Nanobody design review: a helical and loop surface on restriction endonuclease subunit S from Alteromonadales

The target is restriction endonuclease subunit S from Alteromonadales, possibly one domain of it. The binder is a nanobody. All structures and binding outcomes here are computed, not measured in a laboratory. Residues are numbered sequentially along each chain shown, not by an antibody scheme.

Target sequence: MQLANVVTIKNGRTFATGIKAHPEPTHKVVQLRDVDERSIDWDRLVDIRIETNRKVGTLEQDQILIVAKGPEKSAVYIDEPAFNNVVATQHFLVLTVNDKETLLPKFLYHYLSSGPIQAWLNGNAGGSYQSSLSKTSLSKLPFPSLSIEQQSLVLEGVESVETEVQLYATLIRARKQQLDQIFSELLKR
Starting design: EVQLVESGGGLVQAGGFLRLSCELRGSTFSLTLDAWFRQAPGKEREFVAGMLRGAFYAEFVKGRFTISRDNAKSTVYLQMSSLKPEDTAIYFCARFAVKRRGNRKETLEYWGRGTQVTVSS

The two are predicted to dock like this:
Amino acid sequence: MQLANVVTIKNGRTFATGIKAHPEPTHKVVQLRDVDERSIDWDRLVDIRIETNRKVGTLEQDQILIVAKGPEKSAVYIDEPAFNNVVATQHFLVLTVNDKETLLPKFLYHYLSSGPIQAWLNGNAGGSYQSSLSKTSLSKLPFPSLSIEQQSLVLEGVESVETEVQLYATLIRARKQQLDQIFSELLKR
Amino acid sequence: EVQLVESGGGLVQAGGFLRLSCELRGSTFSLTLDAWFRQAPGKEREFVAGMLRGAFYAEFVKGRFTISRDNAKSTVYLQMSSLKPEDTAIYFCARFAVKRRGNRKETLEYWGRGTQVTVSS
């Protein structure tokens, strides 16, 4: 099946006059510079004013942001939004799972973040050096039909591998500290 | 609340043996890195041995120490043999685990208060 069958995809908000801090803000905005290693720096968000009579789409728990422009189509999972009045810029696509009882948002996040899917996203981003990913292109992403139980098993496996990698990195750092101590002792001479 | 309690340190003559123990209370993580570090006077804390899926040792250990874990007792051991005056230090037990916080995976560090090992010549 295709991704559009199981998620709703919306473009981030366009700011025609740019993004400027406002003394009487109504919203906060997530820009590309606020995303680091798959997380949002919530404390750094610019406070802006959006004046409209219409409902403003804001980021909610369990949504996923995809970076639409640039060489990497990084995904960010919205687990615990720090605020309820945050919008994303047009540099993002915002994904909402249609039915959380059939698709786990965290499974979708890891699927989108996986190597094969990242390769697919870059191959379908228009084929140019600007590499812009459209809502239409993302809608066509092949998506597997898995039960919630199968999705949960995959998530458990992903978390186990990620934990193991992080602990090995910690061990590697501890081992390398001994090299720094050798040079620290030499400098004391 | 995670608590690490070391024991088994003391004064021993060169060539001697000691077994350090670290009881790890309040931990429910599925995978952890459990480790021993040491700090001699005037030096920075340094890695001695660690247990993740297998045992890992600092080069200076040269087969003299063995790390082991008894899950039934929630205890990590450092069996020390052929002790040298250079091994004199405070030995610290540590546990490293990973916890999810929103989009981030955070490495949590838990440290014991340390146990003194003194090796006389």
């Amino acid at each position: 099946m295709q991704l559009a069958n199981v998620v709703t995809i919306k473009n981030g908000r366009t700011f025609a006059t740019g993004i400027k801090a406002h003394p009487e803000p109504t919203h906060k905005v997530v820009q590309l510079r606020d995303v680091d290693e798959r997380s949002i720096d919530w404390d750094r968000l610019v406070d802006i004013r959006i004046e409209t009579n219409r409902k403003v789409g804001t980021l909610e728990q369990d949504q996923i942001l995809i970076v639409a422009k640039g060489p990497e189509k990084s995904a960010v999972y919205i687990d615990e939004p720090a605020f309820n009045n945050v919008v994303a810029t047009q540099h993002f696509l915002v994904l909402t799972v249609n039915d959380k009882e059939t698709l786990l948002p965290k499974f979708l996040y890891h699927y989108l973040s996986s190597g094969p899917i990242q390769a697919w996203l870059n191959g379908n981003a228009g084929g140019s050096y600007q590499s812009s990913l459209s809502k239409t292109s993302l809608s066509k992403l092949p998506f597997p039909s898995l039960s919630i139980e199968q999705q949960s098993l995959v998530l458990e496996g992903v978390e186990s591998v990620e934990t193991e990698v992080q602990l090995y990195a910690t061990l590697i750092r501890a081992r390398k500290q001994q090299l720094d101590q050798i040079f620290s002792e030499l400098l004391k001479r | 609340e995670v608590q690490l309690v070391e024991s088994g340190g003391g004064l021993v003559q060169a060539g001697g043996f000691l077994r350090l123990s670290c009881e790890l209370r309040g931990s429910t993580f599925s995978l952890t890195l459990d480790a021993w570090f040491r700090q001699a006077p005037g030096k920075e804390r340094e890695f001695v041995a660690g247990m993740l899926r297998g045992a890992f040792y600092a080069e200076f250990v040269k087969g003299r120490f063995t790390i082991s874990r008894d899950n039934a007792k929630s205890t990590v051991y450092l069996q020390m043999s052929s002790l040298k005056p250079e091994d004199t230090a405070i030995y610290f037990c540590a546990r490293f685990a990973v916890k999810r916080r929103g989009n981030r995976k955070e490495t949590l560090e838990y440290w014991g208060r340390g146990t003194q090992v003194t090796v006389s010549s």

The starting design is the first reference. Its Leu31, Leu33, Leu52, Phe56, Phe96 and Val98 cover a greasy stretch of target helix around Leu167, Thr170 and Leu171, with framework Phe37 and Phe47 at its edge near Ala174. Charged binder residues surround this core: Arg53 pairs with target Glu164, and Arg100 with Glu159 and Glu162. In CDR3, Asn103 reaches the target's Arg38 and Tyr77, Lys105 lies against Glu162 and Gln166, and Thr107 hydrogen-bonds to Gln166.

The first variant puts valine in place of Leu52 and glutamine in place of Tyr57, both in CDR2. Predicted binding is greatly reduced, and the reference stays. Leu52 had covered target Leu167 and Tyr168, while Tyr57 only grazed Arg175. The model finds no reliable placement for the variant; valine's smaller side chain may fill less of the greasy surface, but the mutations are not separated.

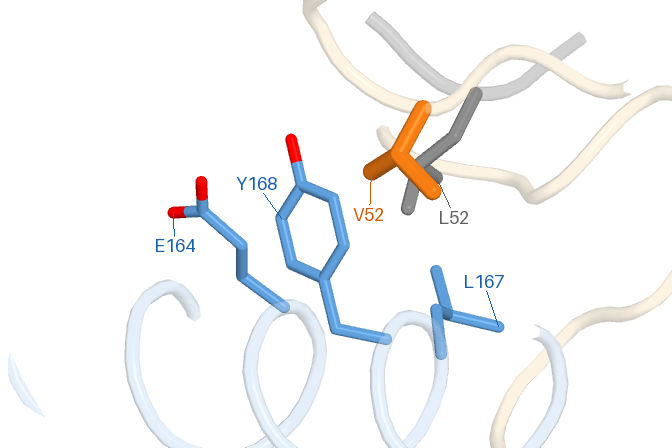
Valine in place of Leu52, near target Glu164, Leu167 and Tyr168, with the old side chain gray, the new one orange and the target blue. Only one of the repeated predictions is pictured each time, with dashes for its possible hydrogen bonds; the discussion ignores those that don't recur across predictions.

The next variant has methionine in place of Leu31 in CDR1 and histidine in place of Phe56 in CDR2. Predicted binding is improved, and this becomes the reference. Met31 keeps Leu31's contacts with target Thr163, Glu164 and Leu167. His56 still touches Leu171 but gives up Tyr168, and Arg100 loses its pairing with Glu159. These contacts do not explain the gain.

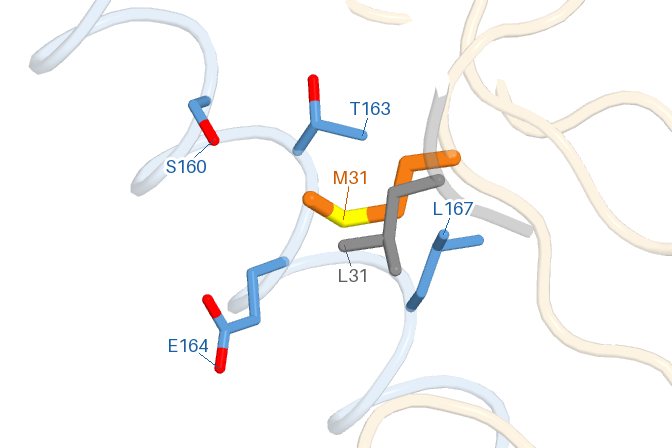
Methionine in place of Leu31, beside target Ser160, Thr163, Glu164 and Leu167.

Two CDR3 mutations follow: phenylalanine in place of Ala97 and leucine in place of Thr107. Computed binding goes down, so the reference is kept. Position 97 stays at the margin of target Leu167 despite the larger ring. Leu107 has only light contact with Gln166, Leu167, Thr170 and Arg173, and the hydrogen bond from Thr107 to Gln166 is gone, a plausible cost because leucine's side chain is nonpolar.

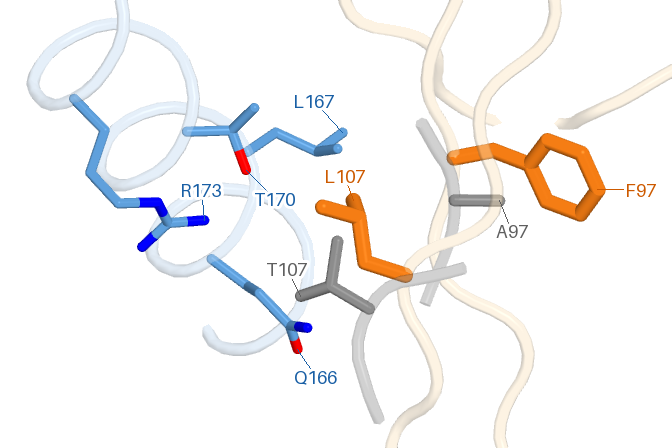
Leucine in place of Thr107 and phenylalanine in place of Ala97, near target Gln166, Leu167, Thr170 and Arg173.

Aspartate in place of Leu52 is then combined with tyrosine in place of Asn103. Predicted affinity decreases sharply, and the reference does not change. Leu52 had been on target Leu167 and Tyr168; Asn103 had hydrogen-bonded to the backbone of Arg38 and Tyr77. No trustworthy pose remains to compare. A charge at position 52 probably suits the greasy Leu167 poorly, though Tyr103 may share the blame.

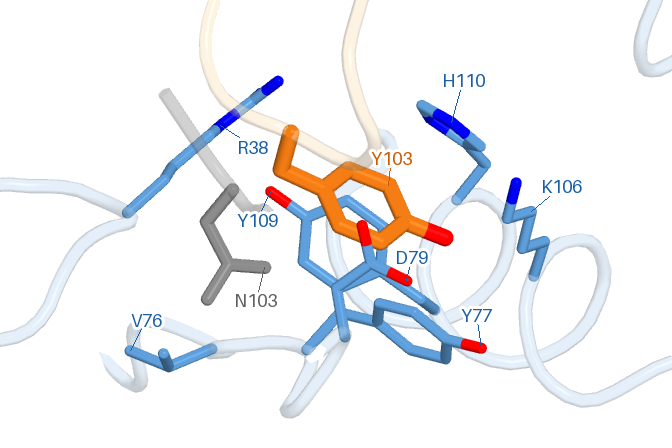
Tyrosine in place of Asn103, near target Arg38, Val76, Tyr77, Asp79, Lys106, Tyr109 and His110.

Position 52 changes again, with tryptophan in place of Leu52 and isoleucine in place of Val98. Predicted binding is much reduced, and the variant is dropped. Both original residues sit against target Leu167, and Val98 also touches Thr163 and Gln166. The interface is not confidently modelled, so tryptophan's bulk is only a possible cause.

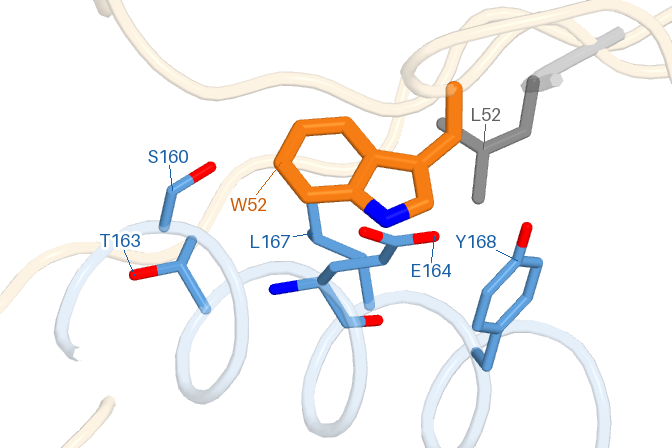
Tryptophan in place of Leu52, near target Ser160, Thr163, Glu164, Leu167 and Tyr168.

Glutamate in place of Leu33 in CDR1 joins glutamine in place of Ala58 in CDR2. Computed binding goes down by a wide margin, leaving the reference as it was. Leu33 lies on target Leu167, Thr170 and Leu171, whereas Ala58 makes only slight contact with Gln178. The variant has no dependable pose; the likelier problem is a negative charge facing two leucines.

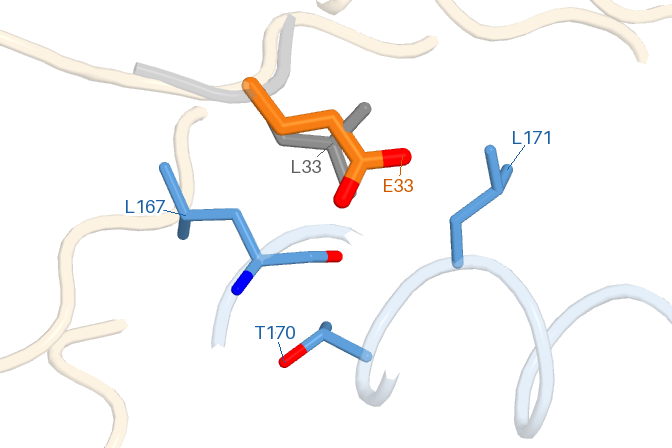
Glutamate in place of Leu33, with the variant laid onto the earlier design's pose, near target Leu167, Thr170 and Leu171.

Isoleucine in place of His56 is tried with leucine in place of Ala97. Predicted affinity decreases, and His56 and Ala97 remain. Ile56 still covers target Leu171, and Leu97 stays at the edge of Leu167. Elsewhere, Phe47 loses Ala174 and Tyr57 loses its backbone hydrogen bond to Arg175. Those losses may contribute, but neither can be assigned to one mutation.

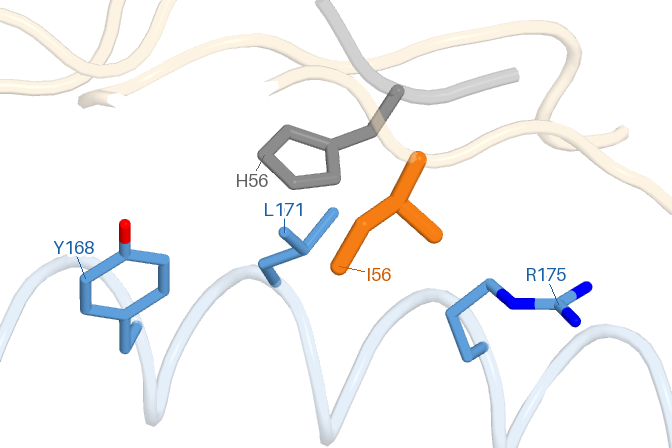
Isoleucine in place of His56, near target Tyr168, Leu171 and Arg175.

In the CDR3 loop, serine replaces Gly102 and glycine replaces Asn103. Predicted binding is essentially unchanged, and the reference is retained. Ser102 only brushes target Ser39, Trp42, Tyr77, Asp79 and Glu80. Gly103 loses Asn103's side-chain hydrogen bonds to the backbone of Arg38 and Tyr77, while Lys105 gains contact with Gln166. These small shifts may offset one another.

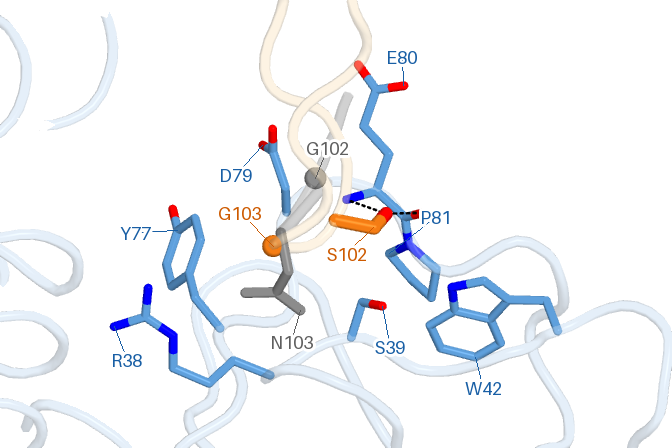
Glycine in place of Asn103 and serine in place of Gly102, near target Arg38, Ser39, Trp42, Tyr77, Asp79, Glu80 and Pro81.

The next pair is arginine in place of Gly102 and tyrosine in place of Lys105. Predicted binding is improved, and both mutations enter the reference. Arg102 hydrogen-bonds to the backbone of target Glu80 and touches Ala82, where Gly102 had only grazed Asp79. Lys105 had sat near Arg38, a like charge; Tyr105 instead meets Glu162 and Gln166. Relief of that repulsion may help, alongside the new contacts.

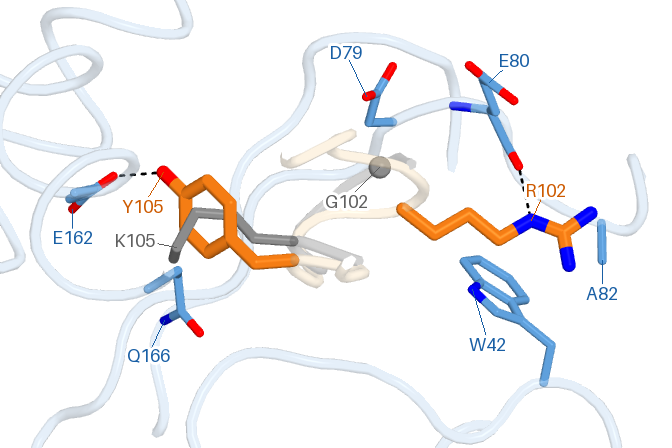
Arginine in place of Gly102 and tyrosine in place of Lys105, near target Trp42, Asp79, Glu80, Ala82, Glu162 and Gln166.

Leucine in place of Val98 comes with proline in place of Asn103. Computed binding goes down steeply, and neither mutation is carried forward. Val98 had touched target Thr163, Gln166 and Leu167; Asn103 had hydrogen-bonded to Tyr109 and the backbone of Arg38. With no credible pose, the cause is unresolved, although proline cannot supply asparagine's side-chain hydrogen bonds.

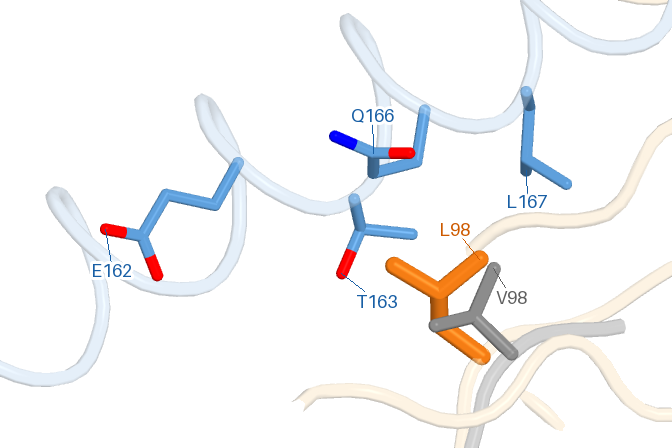
Leucine in place of Val98, near target Glu162, Thr163, Gln166 and Leu167.

Tyrosine in place of Arg100 is paired with serine in place of Asn103. Predicted affinity increases greatly, and this is the new reference. Arg100 gives up its salt bridge with target Glu159; Tyr100 instead lies on Tyr77, Asp79 and Lys106 and hydrogen-bonds to the backbone of Tyr77. Ser103 also bonds to that backbone, while Arg102 now pairs with Asp43. Tyrosine's mix of ring and hydroxyl plausibly suits this patch, but the two mutations arrive together.

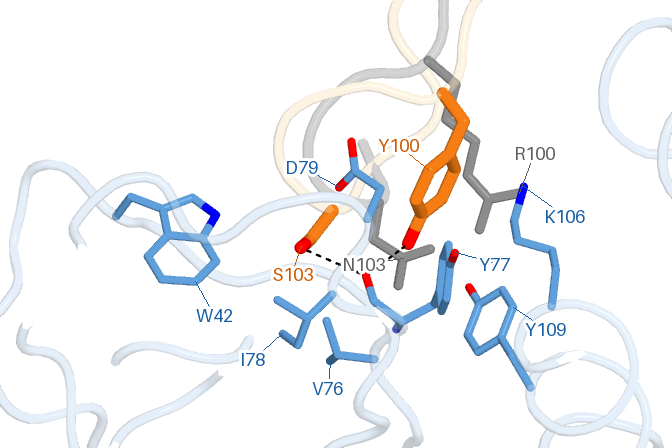
Serine in place of Asn103 and tyrosine in place of Arg100, near target Trp42, Val76, Tyr77, Ile78, Asp79, Lys106 and Tyr109.

Alanine in place of Met31 and methionine in place of Tyr100 form the next variant. Predicted binding is greatly reduced, and the reference holds. Ala31 retains only weak contact with target Thr163 and Leu167. Met100 skims Tyr77, Asp79 and Tyr109, and it cannot replace tyrosine's side-chain hydrogen bond. The loss may come from either position or both.

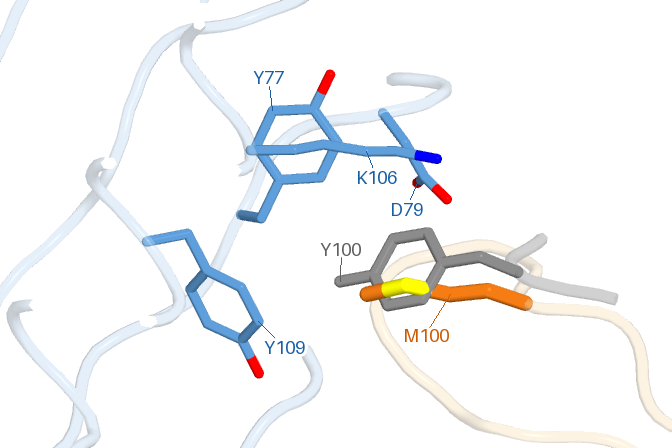
Methionine in place of Tyr100, near target Tyr77, Asp79, Lys106 and Tyr109.

Lysine in place of Tyr105 is joined by valine in place of Thr107. Computed binding goes down strongly, so both are discarded. Tyr105 had contacted target His110, Glu159, Glu162 and Gln166; Lys105 again lies near the like charge of Arg38. Val107 lacks Thr107's hydrogen bond to Gln166. Repulsion and lost polar contacts offer a reasonable explanation.

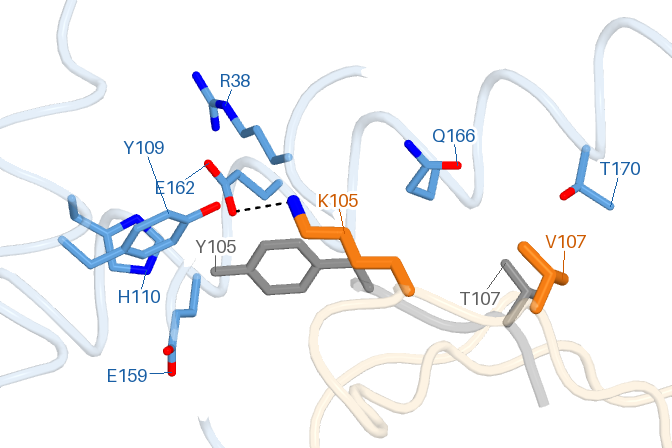
Lysine in place of Tyr105 and valine in place of Thr107, near target Arg38, Tyr109, His110, Glu159, Glu162, Gln166 and Thr170.

Histidine replaces Tyr100 and threonine replaces Arg104. Predicted affinity decreases markedly, and the reference stands. His100 moves to target Glu159 and Thr163, abandoning Tyr77, Asp79 and Lys106. Thr104 loses Arg104's contact with Ser39, and Arg102 exchanges Asp43 for Asp62. The new polar contacts evidently do not compensate in the model.

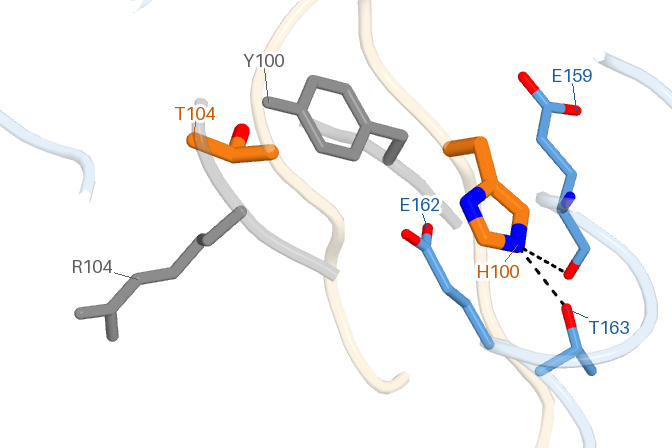
Histidine in place of Tyr100 and threonine in place of Arg104, with the old binder laid onto the new pose, near target Glu159, Glu162 and Thr163.

The last variant places arginine at both Tyr100 and Tyr105. Predicted binding is much reduced, and the reference is unchanged. Arg105 forms salt bridges with target Glu159 and Glu162, yet Arg100 keeps only Asp79, losing Tyr77 and Lys106. Arg102 also loses Asp43. Arginine near Lys106 may be unfavorable, since both are positively charged.

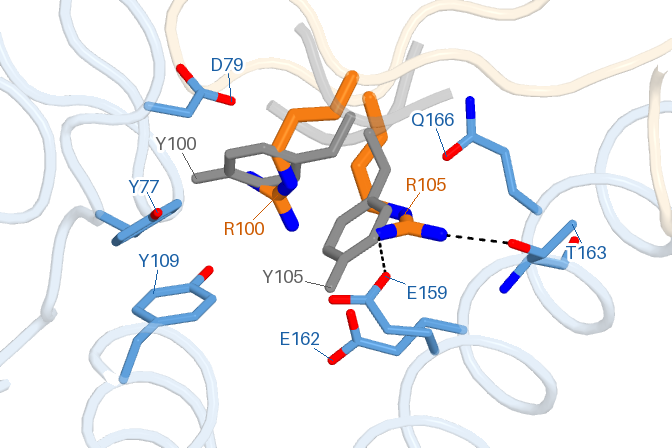
Arginine in place of Tyr105 and of Tyr100, near target Tyr77, Asp79, Tyr109, Glu159, Glu162, Thr163 and Gln166.

The overall best is therefore the reference with Met31, His56, Tyr100, Arg102, Ser103 and Tyr105, and its predicted binding is far better than the starting design's.

Final design: EVQLVESGGGLVQAGGFLRLSCELRGSTFSMTLDAWFRQAPGKEREFVAGMLRGAHYAEFVKGRFTISRDNAKSTVYLQMSSLKPEDTAIYFCARFAVKYRRSRYETLEYWGRGTQVTVSS

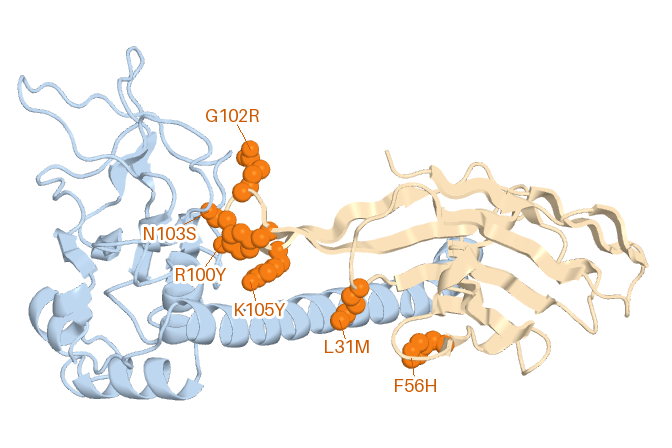
The whole final complex, with the target pale blue, the binder pale orange and the side chains that differ from the start shown as orange spheres.

The predictions favor a binder that covers the target helix around Leu167 and Leu171 with fitted, nonpolar side chains. Leu33, Leu52 and Val98 carry much of that contact; every replacement tried there fares far worse, though always beside a second mutation. Position 31 seems to want methionine's reach rather than alanine, and position 56 tolerates histidine. Enlarging Ala97 brings no visible contact.

At the target's Tyr77, Asp79 and Lys106, tyrosine at position 100 is favored over arginine, methionine or histidine, with a small polar serine beside it at 103. Tyrosine at 105 suits the Glu159, Glu162 and Gln166 side, and lysine there risks repulsion from Arg38. Arg102 can pair with Asp43, and Thr107 is best kept for its bond to Gln166. Avoid charge against the leucines, and do not assume that an added salt bridge repays a lost aromatic contact. Since mutations were paired throughout, these single-position lessons remain provisional.